# Redesigning a minibinder for a ribosomal protein acetyltransferase

The surface covered by this binder is a stretch of β-sheet with exposed aromatic and aliphatic side chains, bordered by a helix and by loops carrying both greasy and charged residues. It belongs to the [ribosomal protein bS18]-alanine N-acetyltransferase of an unclassified Elusimicrobiota bacterium. All structures and effects here were computed, and none rests on a binding measurement.

Target sequence: MRQAVIEPLTEADISQIVEIENESFPDPWSKEKFRQELVLKFSYFFTAKIGEEITGYIGLWHIADEGNIVSLAVKKNRRKEGIASQLLGHVMNFAHQKGILDLYLEVRLKNLPAQNLYTKFGFEAVYKRTAYYGDDDALVMHKRIK

Starting binder, 70 residues: MKRIEEFIEVMKEFLGEEDLKEFEKLLYEGKMNKESQYFFVSKAAERAGFDEKEKEKILLFLERFVEKQK

In silico complex, binder last:
Amino acid sequence: MRQAVIEPLTEADISQIVEIENESFPDPWSKEKFRQELVLKFSYFFTAKIGEEITGYIGLWHIADEGNIVSLAVKKNRRKEGIASQLLGHVMNFAHQKGILDLYLEVRLKNLPAQNLYTKFGFEAVYKRTAYYGDDDALVMHKRIK
Amino acid sequence: MKRIEEFIEVMKEFLGEEDLKEFEKLLYEGKMNKESQYFFVSKAAERAGFDEKEKEKILLFLERFVEKQK
């Protein structure tokens, strides 16, 4: 079966994660940056795996009753298989279990597919951050949990 | 109440003892203003090695938390 298994990110996963990061973003996080996330007590990263292959990942920061999705990426040749939706659904359920009441994220204003995905999960645009990505503005999106 | 303790626990890892005591005091007394928010988050970011986007995100968490105390 081709359904992804979602697990917490570990040190062993970082090499594959960096490959996805490098193909997905113009200013990718380094291996050391991902290692930093593993030791931050407010940071929670999850991978989506099919067999030994890491197909995507998502990261969440949780402080008090708020959360911020800080990363979401899917391997280029694995897109349109529902992996991003599986990852997002997992993190939103995790956030609910942690008692998060307000969940935020930032997305490129020009990235309409990602915006559509977040809208389907109940996020709404709340404001814009000018030049947050340097060459593009960020749309800040928010969901109240319950 | 308990939410204050949760925020303090996050900052405890990144602030020196004197800064942490002042952070706790201002937060419990409801006297955390914009300048003190920026001061403590900047100190924490420096010790944690956060970049500017990460620092800004932590600042927003604190700003929203303080606003909810009103």

The binder began with helices 1 and 4 against this surface. Each candidate was compared with its parent, the best design up to that point. Mutations are always in the binder, and target residues are labelled as such.

## 1. E56→A

E56→A was predicted to leave binding about the same. In helix 4, E56 had packed against target R129 and formed a salt bridge with it, whereas alanine only grazed it. That ion pair appeared dispensable. The parent stayed.

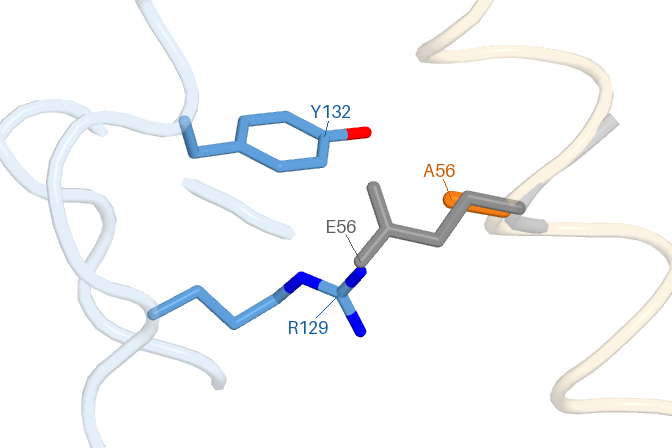
E56→A beside target R129 and Y132, with the old side chain gray, the new one orange and target residues blue. Each close-up shows one of several predicted models, with close polar atoms joined by dashes; the text goes by what most predictions agree on, which may be fewer bonds.

## 2. R3→D/F50→L/K57→G

This candidate was predicted to bind far worse and was dropped. D3 put a negative charge near target D65, and L50 lost the phenylalanine's packing on target Q36, L40 and F42. Glycine at 57 gave up contacts with target W61, V70, E106 and Y132, making only a backbone hydrogen bond to N68. Any of these changes could have contributed.

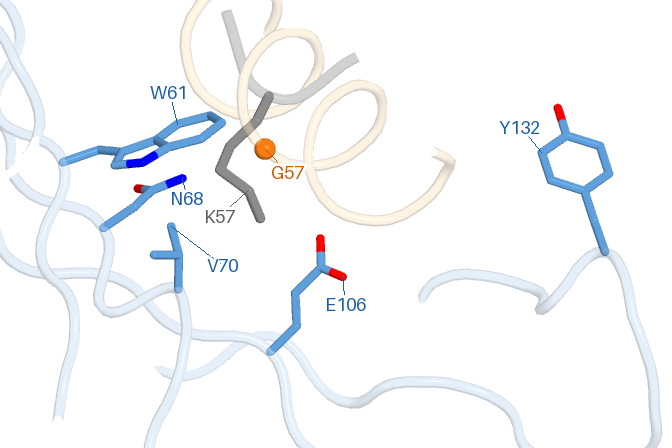
K57→G with target W61, N68, V70, E106 and Y132.

## 3. K53→F

The calculation was indifferent to K53→F, so the parent was retained. Phenylalanine lost the salt bridge to target D27 but still lay against target Y132, suggesting that this helix 4 position did not depend on its charge.

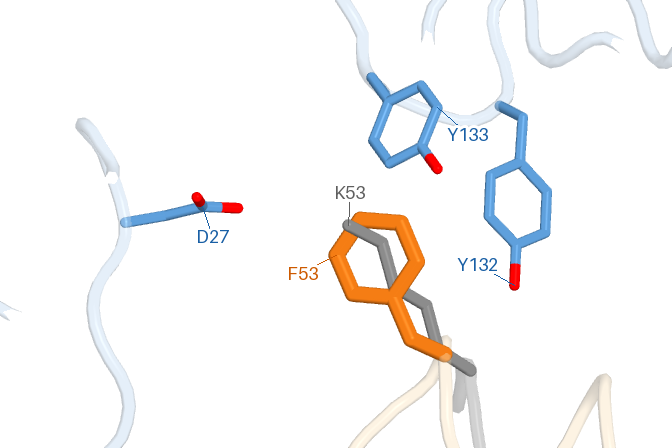
K53→F near target D27, Y132 and Y133.

## 4. F14→A/D51→T/K57→E

These mutations were strongly disfavored by the calculation and rejected. With no reliable pose, only the old contacts offered clues. F14 had covered target L40 and F42, D51 had paired with target K33, and K57 with target E106. A glutamate at 57 might have repelled that last partner.

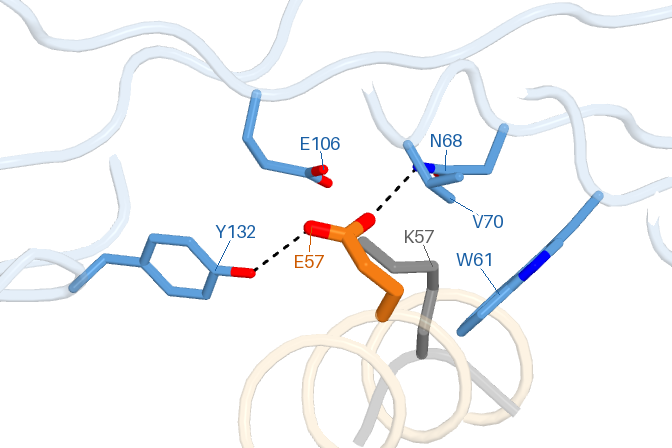
K57→E with target W61, N68, V70, E106 and Y132.

## 5. E6→L

E6→L was computed to be unfavorable and was not kept. Leucine in helix 1 packed on target A64, which glutamate had hardly reached, while binder R3 traded packing on target D65 for a salt bridge. These contacts did not explain the decline.

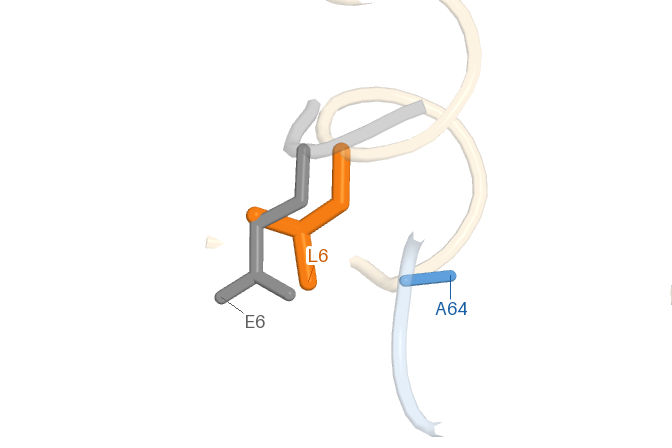
E6→L next to target A64.

## 6. F7→W

F7→W was predicted to bind better and became the parent. Both rings packed on target I63, and the larger indole may have covered this hydrophobic strand residue more fully. Binder R3 also gained a hydrogen bond to the backbone of target A64, although binder F14 slipped off target F42.

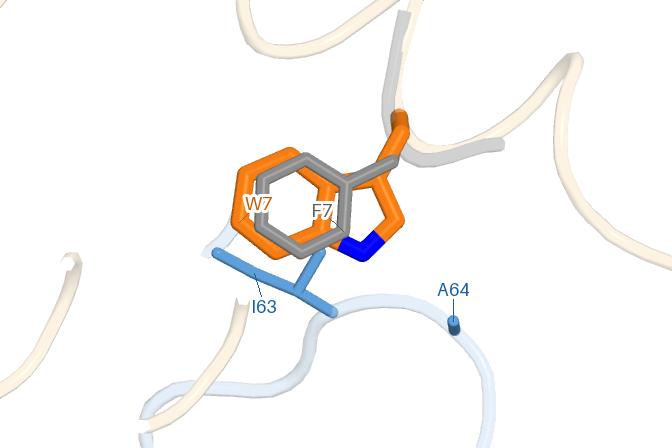
F7→W against target I63 and A64.

## 7. F50→P/E54→M/L60→Q/F61→W

This set was expected to reduce affinity sharply, and it was discarded. The binder could not be placed with confidence. Its F61 had nestled among target W61, I63, E66, G67 and N68, where tryptophan may have been too bulky. Proline also removed the ring that had rested on target L40 and F42, but no mutation was tested in isolation.

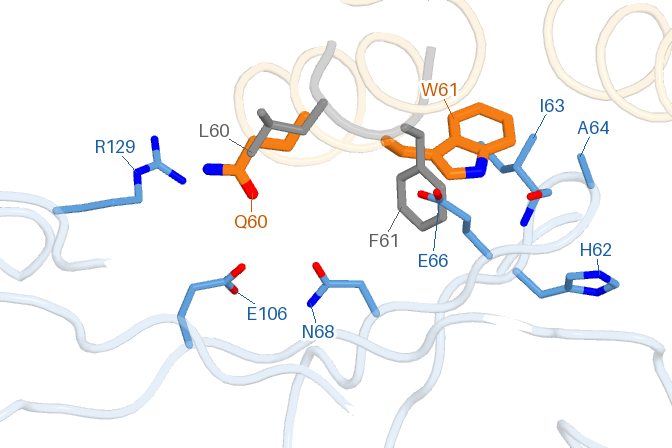
F61→W/L60→Q laid onto the parent's pose, near target I63, E66, N68, E106 and R129.

## 8. E6→Q/F14→Q/K53→L/E56→I

The calculation heavily disfavored this combination, leaving the parent in place. The binding pose was uncertain. Previously, E6 had contacted target A64, K53 target Y132 and E56 target R129. Positions 53 and 56 had each tolerated a different substitution, so a polar residue at 14, near target L40 and F42, was one suspect, though unproven.

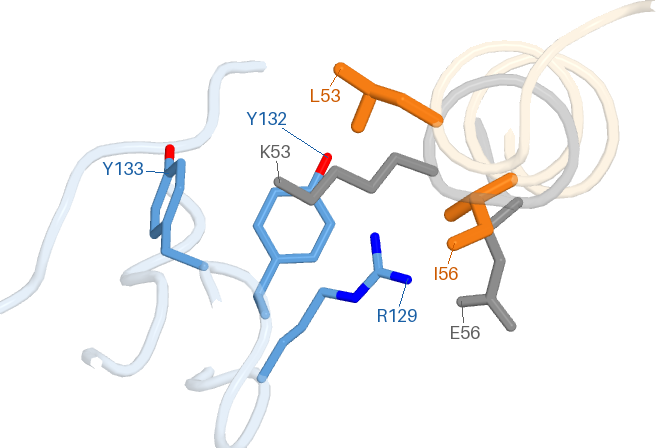
K53→L/E56→I superimposed on the parent's pose, with target R129, Y132 and Y133.

## 9. R3→V/E54→F/L60→W/K68→H

Much worse binding was predicted, and the candidate was set aside. F54 packed on target W29, E37 and W61, while W60 reached target Y104 and Y127. However, V3 and H68 made no lasting contact, forfeiting R3's hydrogen bonds to the target backbone and K68's salt bridges to target D65, E66 and D102. The added aromatic packing apparently could not compensate.

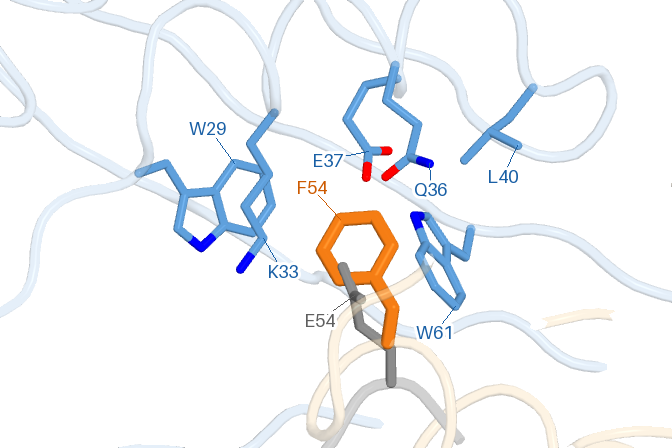
E54→F among target W29, K33, E37 and W61.

## 10. R3→K/E6→L/L60→P

This trio was computed to be highly unfavorable and went no further. K3 paired with target D65 but lacked arginine's hydrogen bonds to the backbone of target A64, K98 and G99. L6, already disfavored alone, still touched target A64. Proline, which has no backbone NH, may have distorted helix 4, consistent with binder E56 and K57 losing some packing.

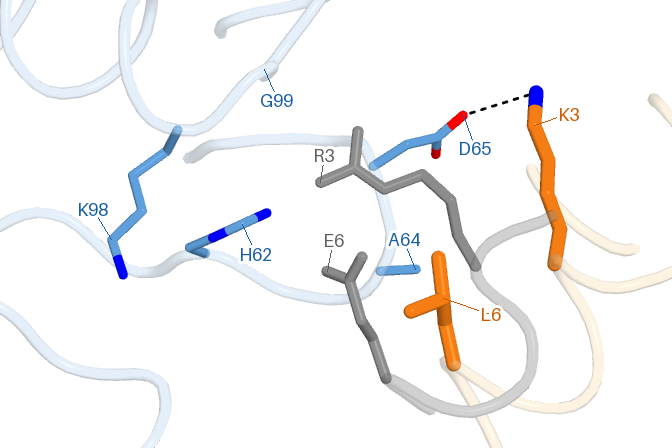
R3→K/E6→L near target A64, D65, K98 and G99.

## 11. K53→R/R64→S/F65→R/K68→N

A large loss of affinity was expected, so the parent remained. No dependable complex emerged. The mutations removed R64 and K68, which had formed salt bridges with the acidic patch around target E66, and replaced the F65 ring that had touched target A64. Losing that charge pairing was a plausible cause, though not an isolated one.

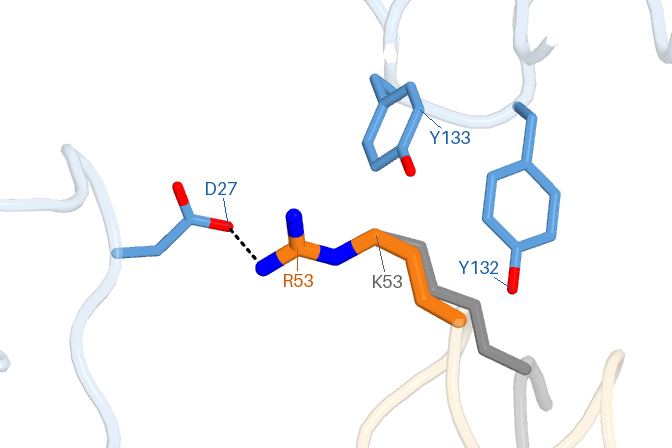
K53→R beside target D27, Y132 and Y133.

## 12. F50→Y

F50→Y was predicted to bind worse and was not adopted. This loop residue had packed on target L40 and F42. Tyrosine hydrogen-bonded to target E37 and touched F42 and W61, but left L40, and binder E13 lost its salt bridge to target K41. Accommodating the hydroxyl may have drawn the ring out of a better hydrophobic seat.

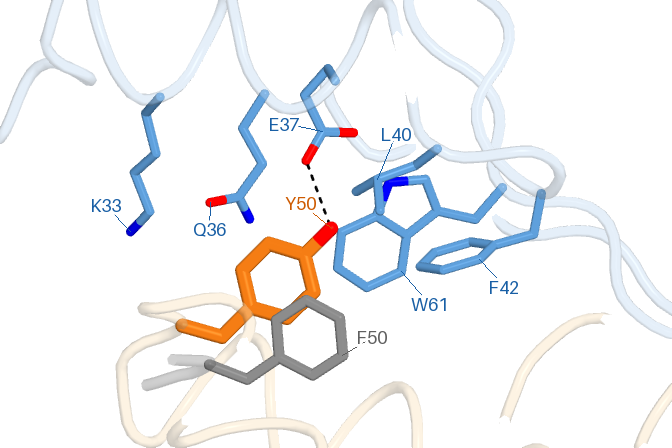
F50→Y with target E37, L40, F42 and W61.

## 13. E54→Q

E54→Q was computed to be roughly neutral, and the parent stood. Glutamine kept the helix 4 contact with target W61, while shedding both a salt bridge to target K33 and a like-charge encounter with target E37. Those effects may have cancelled. Binder K57 also lost its hydrogen bond to target Y132.

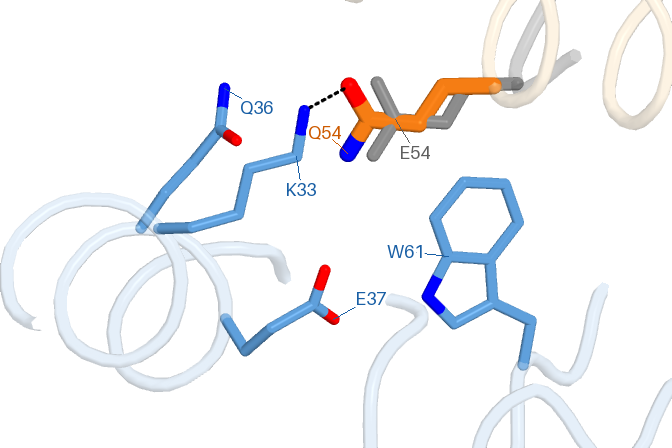
E54→Q near target K33, E37 and W61.

## 14. S36→D/E54→Q/K57→F/F65→V

This candidate was strongly disfavored by the calculation and dropped. Binder position 36 stayed clear of the target, and Q54 hydrogen-bonded to target K33, Q36 and E37. F57 kept the packing on target W61, N68 and V70 without lysine's polar contacts, while V65 fell short of target A64. Since E54→Q alone had been neutral, suspicion fell on the other mutations.

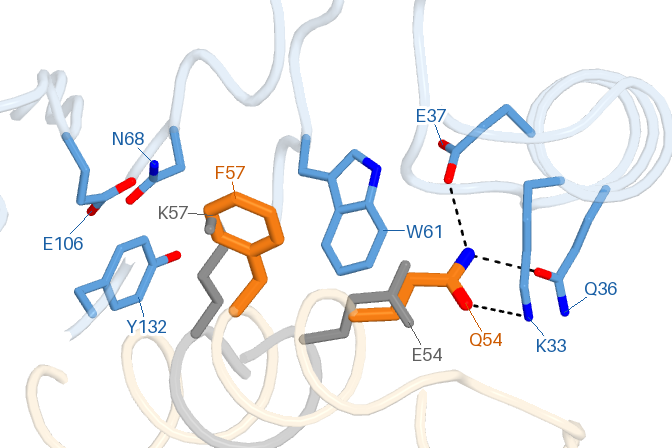
K57→F/E54→Q with target K33, Q36, E37, W61, N68 and E106.

## 15. G16→S/K57→I/I58→L/L60→Q

Together these were expected to enhance affinity, and all were carried forward. Q60 hydrogen-bonded to target Y127 and R129, which leucine had only brushed. I57 packed on target W61 and N68 without the salt bridge to E106, so a positive charge at 57 was evidently not essential. L58 made lighter contact than isoleucine had, and S16 made no steady contact. Credit could not be divided, and L60→Q had also been part of the strongly disfavored candidate 7.

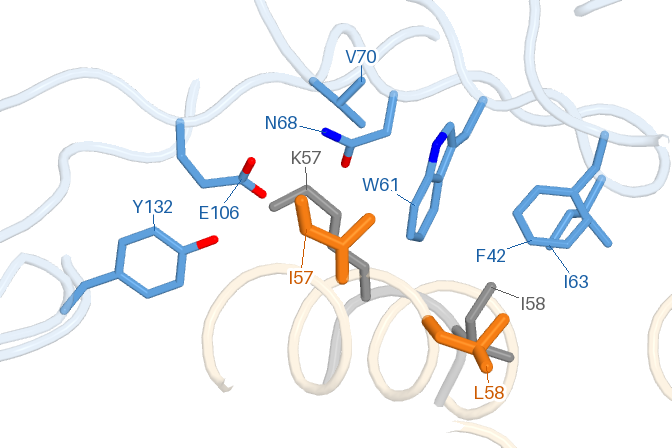
K57→I/I58→L with target F42, W61, I63, N68, V70 and E106.

## 16. E54→V/E56→Y/Q60→I

The calculation predicted far worse binding, and the parent was kept. V54 still packed on target W29 and W61 but lost the salt bridge to K33. Y56 replaced the salt bridge to target R129 with a hydrogen bond, and I60 could not hydrogen-bond to target Y127 or R129. Binder F50 also left target F42 and W61. Weaker polar pairing and the altered packing may both have mattered.

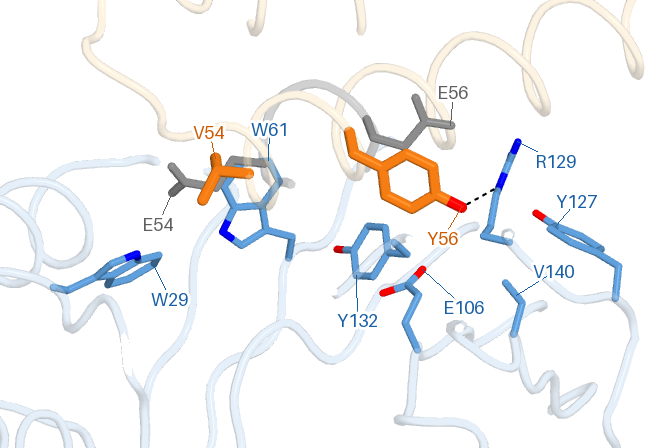
E54→V/E56→Y with target W29, W61, R129 and Y132.

## 17. R3→H/F14→L/E54→Q

This combination was favored by the calculation and became the parent. H3 preserved packing on target A64 and D65, and L14 sat on target F42 instead of L40, which binder E13 now covered. Q54 hydrogen-bonded to both target K33 and E37, as an amide can through its acceptor and donor groups. Because E54→Q had been neutral earlier, the gain may have depended on the accompanying mutations or the newer parent.

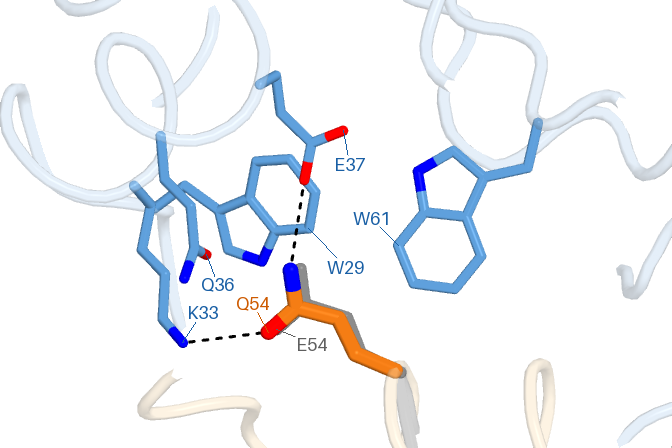
E54→Q among target W29, K33, E37 and W61.

## 18. D19→E/E56→N/F61→M

Predicted binding was essentially unchanged, and these mutations were not taken up. Position 19 lay away from the interface, and N56 lost target R129 while keeping Y132. M61 touched the same target residues as phenylalanine, suggesting that a flexible hydrophobic chain could fill this site too.

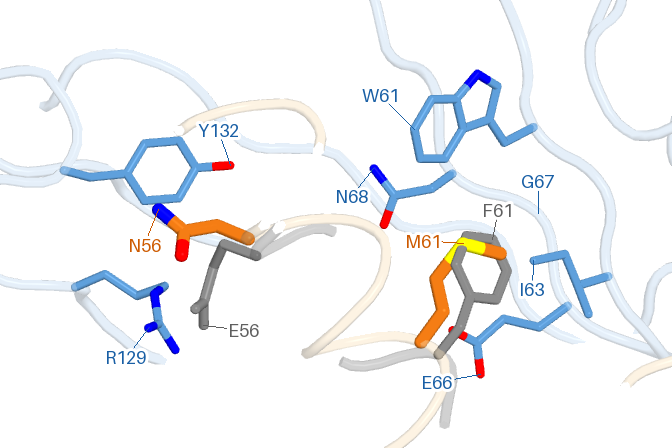
F61→M/E56→N with target W61, I63, E66, N68, R129 and Y132.

## What the predictions favor for this target

The best design was candidate 17, which carried R3→H/F7→W/F14→L/G16→S/E54→Q/K57→I/I58→L/L60→Q. It was predicted to bind far better than the starting binder, with a confidently modelled interface.

Final sequence: MKHIEEWIEVMKELLSEEDLKEFEKLLYEGKMNKESQYFFVSKAAERAGFDEKQKEILLQFLERFVEKQK

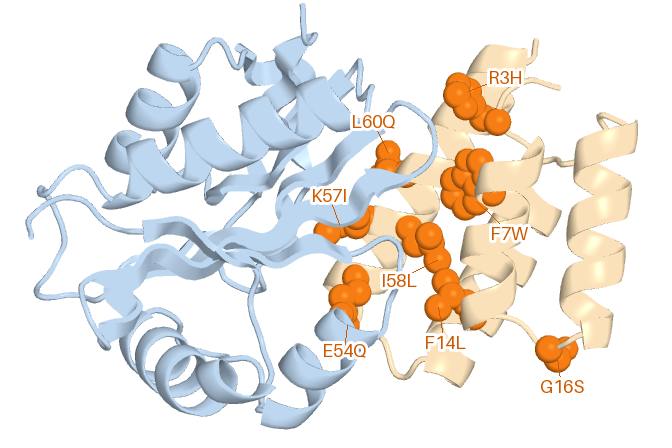
The whole final complex, with the target pale blue, the binder pale orange and the side chains that differ from the start as orange spheres.

The predictions favored a hydrophobic center. Binder W7, V10 and L14 covered target I63 and F42, while F50, I57 and F61 gathered around target W61. Tryptophan at 7 was the only mutation shown to be favorable by itself. Position 50 preferred phenylalanine to tyrosine, and 61 appeared to accept methionine.

Around that center, the favored design used polar side chains: Q54 between target K33 and E37, Q60 beside target Y127 and R129, and R64 and K68 against the acidic patch at target D65 and E66. The salt bridges at 53 and 56 looked optional.

The clearest things to avoid were leucine at 6 and tyrosine at 50, each disfavored alone. Proline at 50 or 60, a small or polar residue at 14, glycine, glutamate or phenylalanine at 57, and loss of the positive charges at 64 and 68 also warranted caution, though these appeared only in combinations predicted to bind much worse.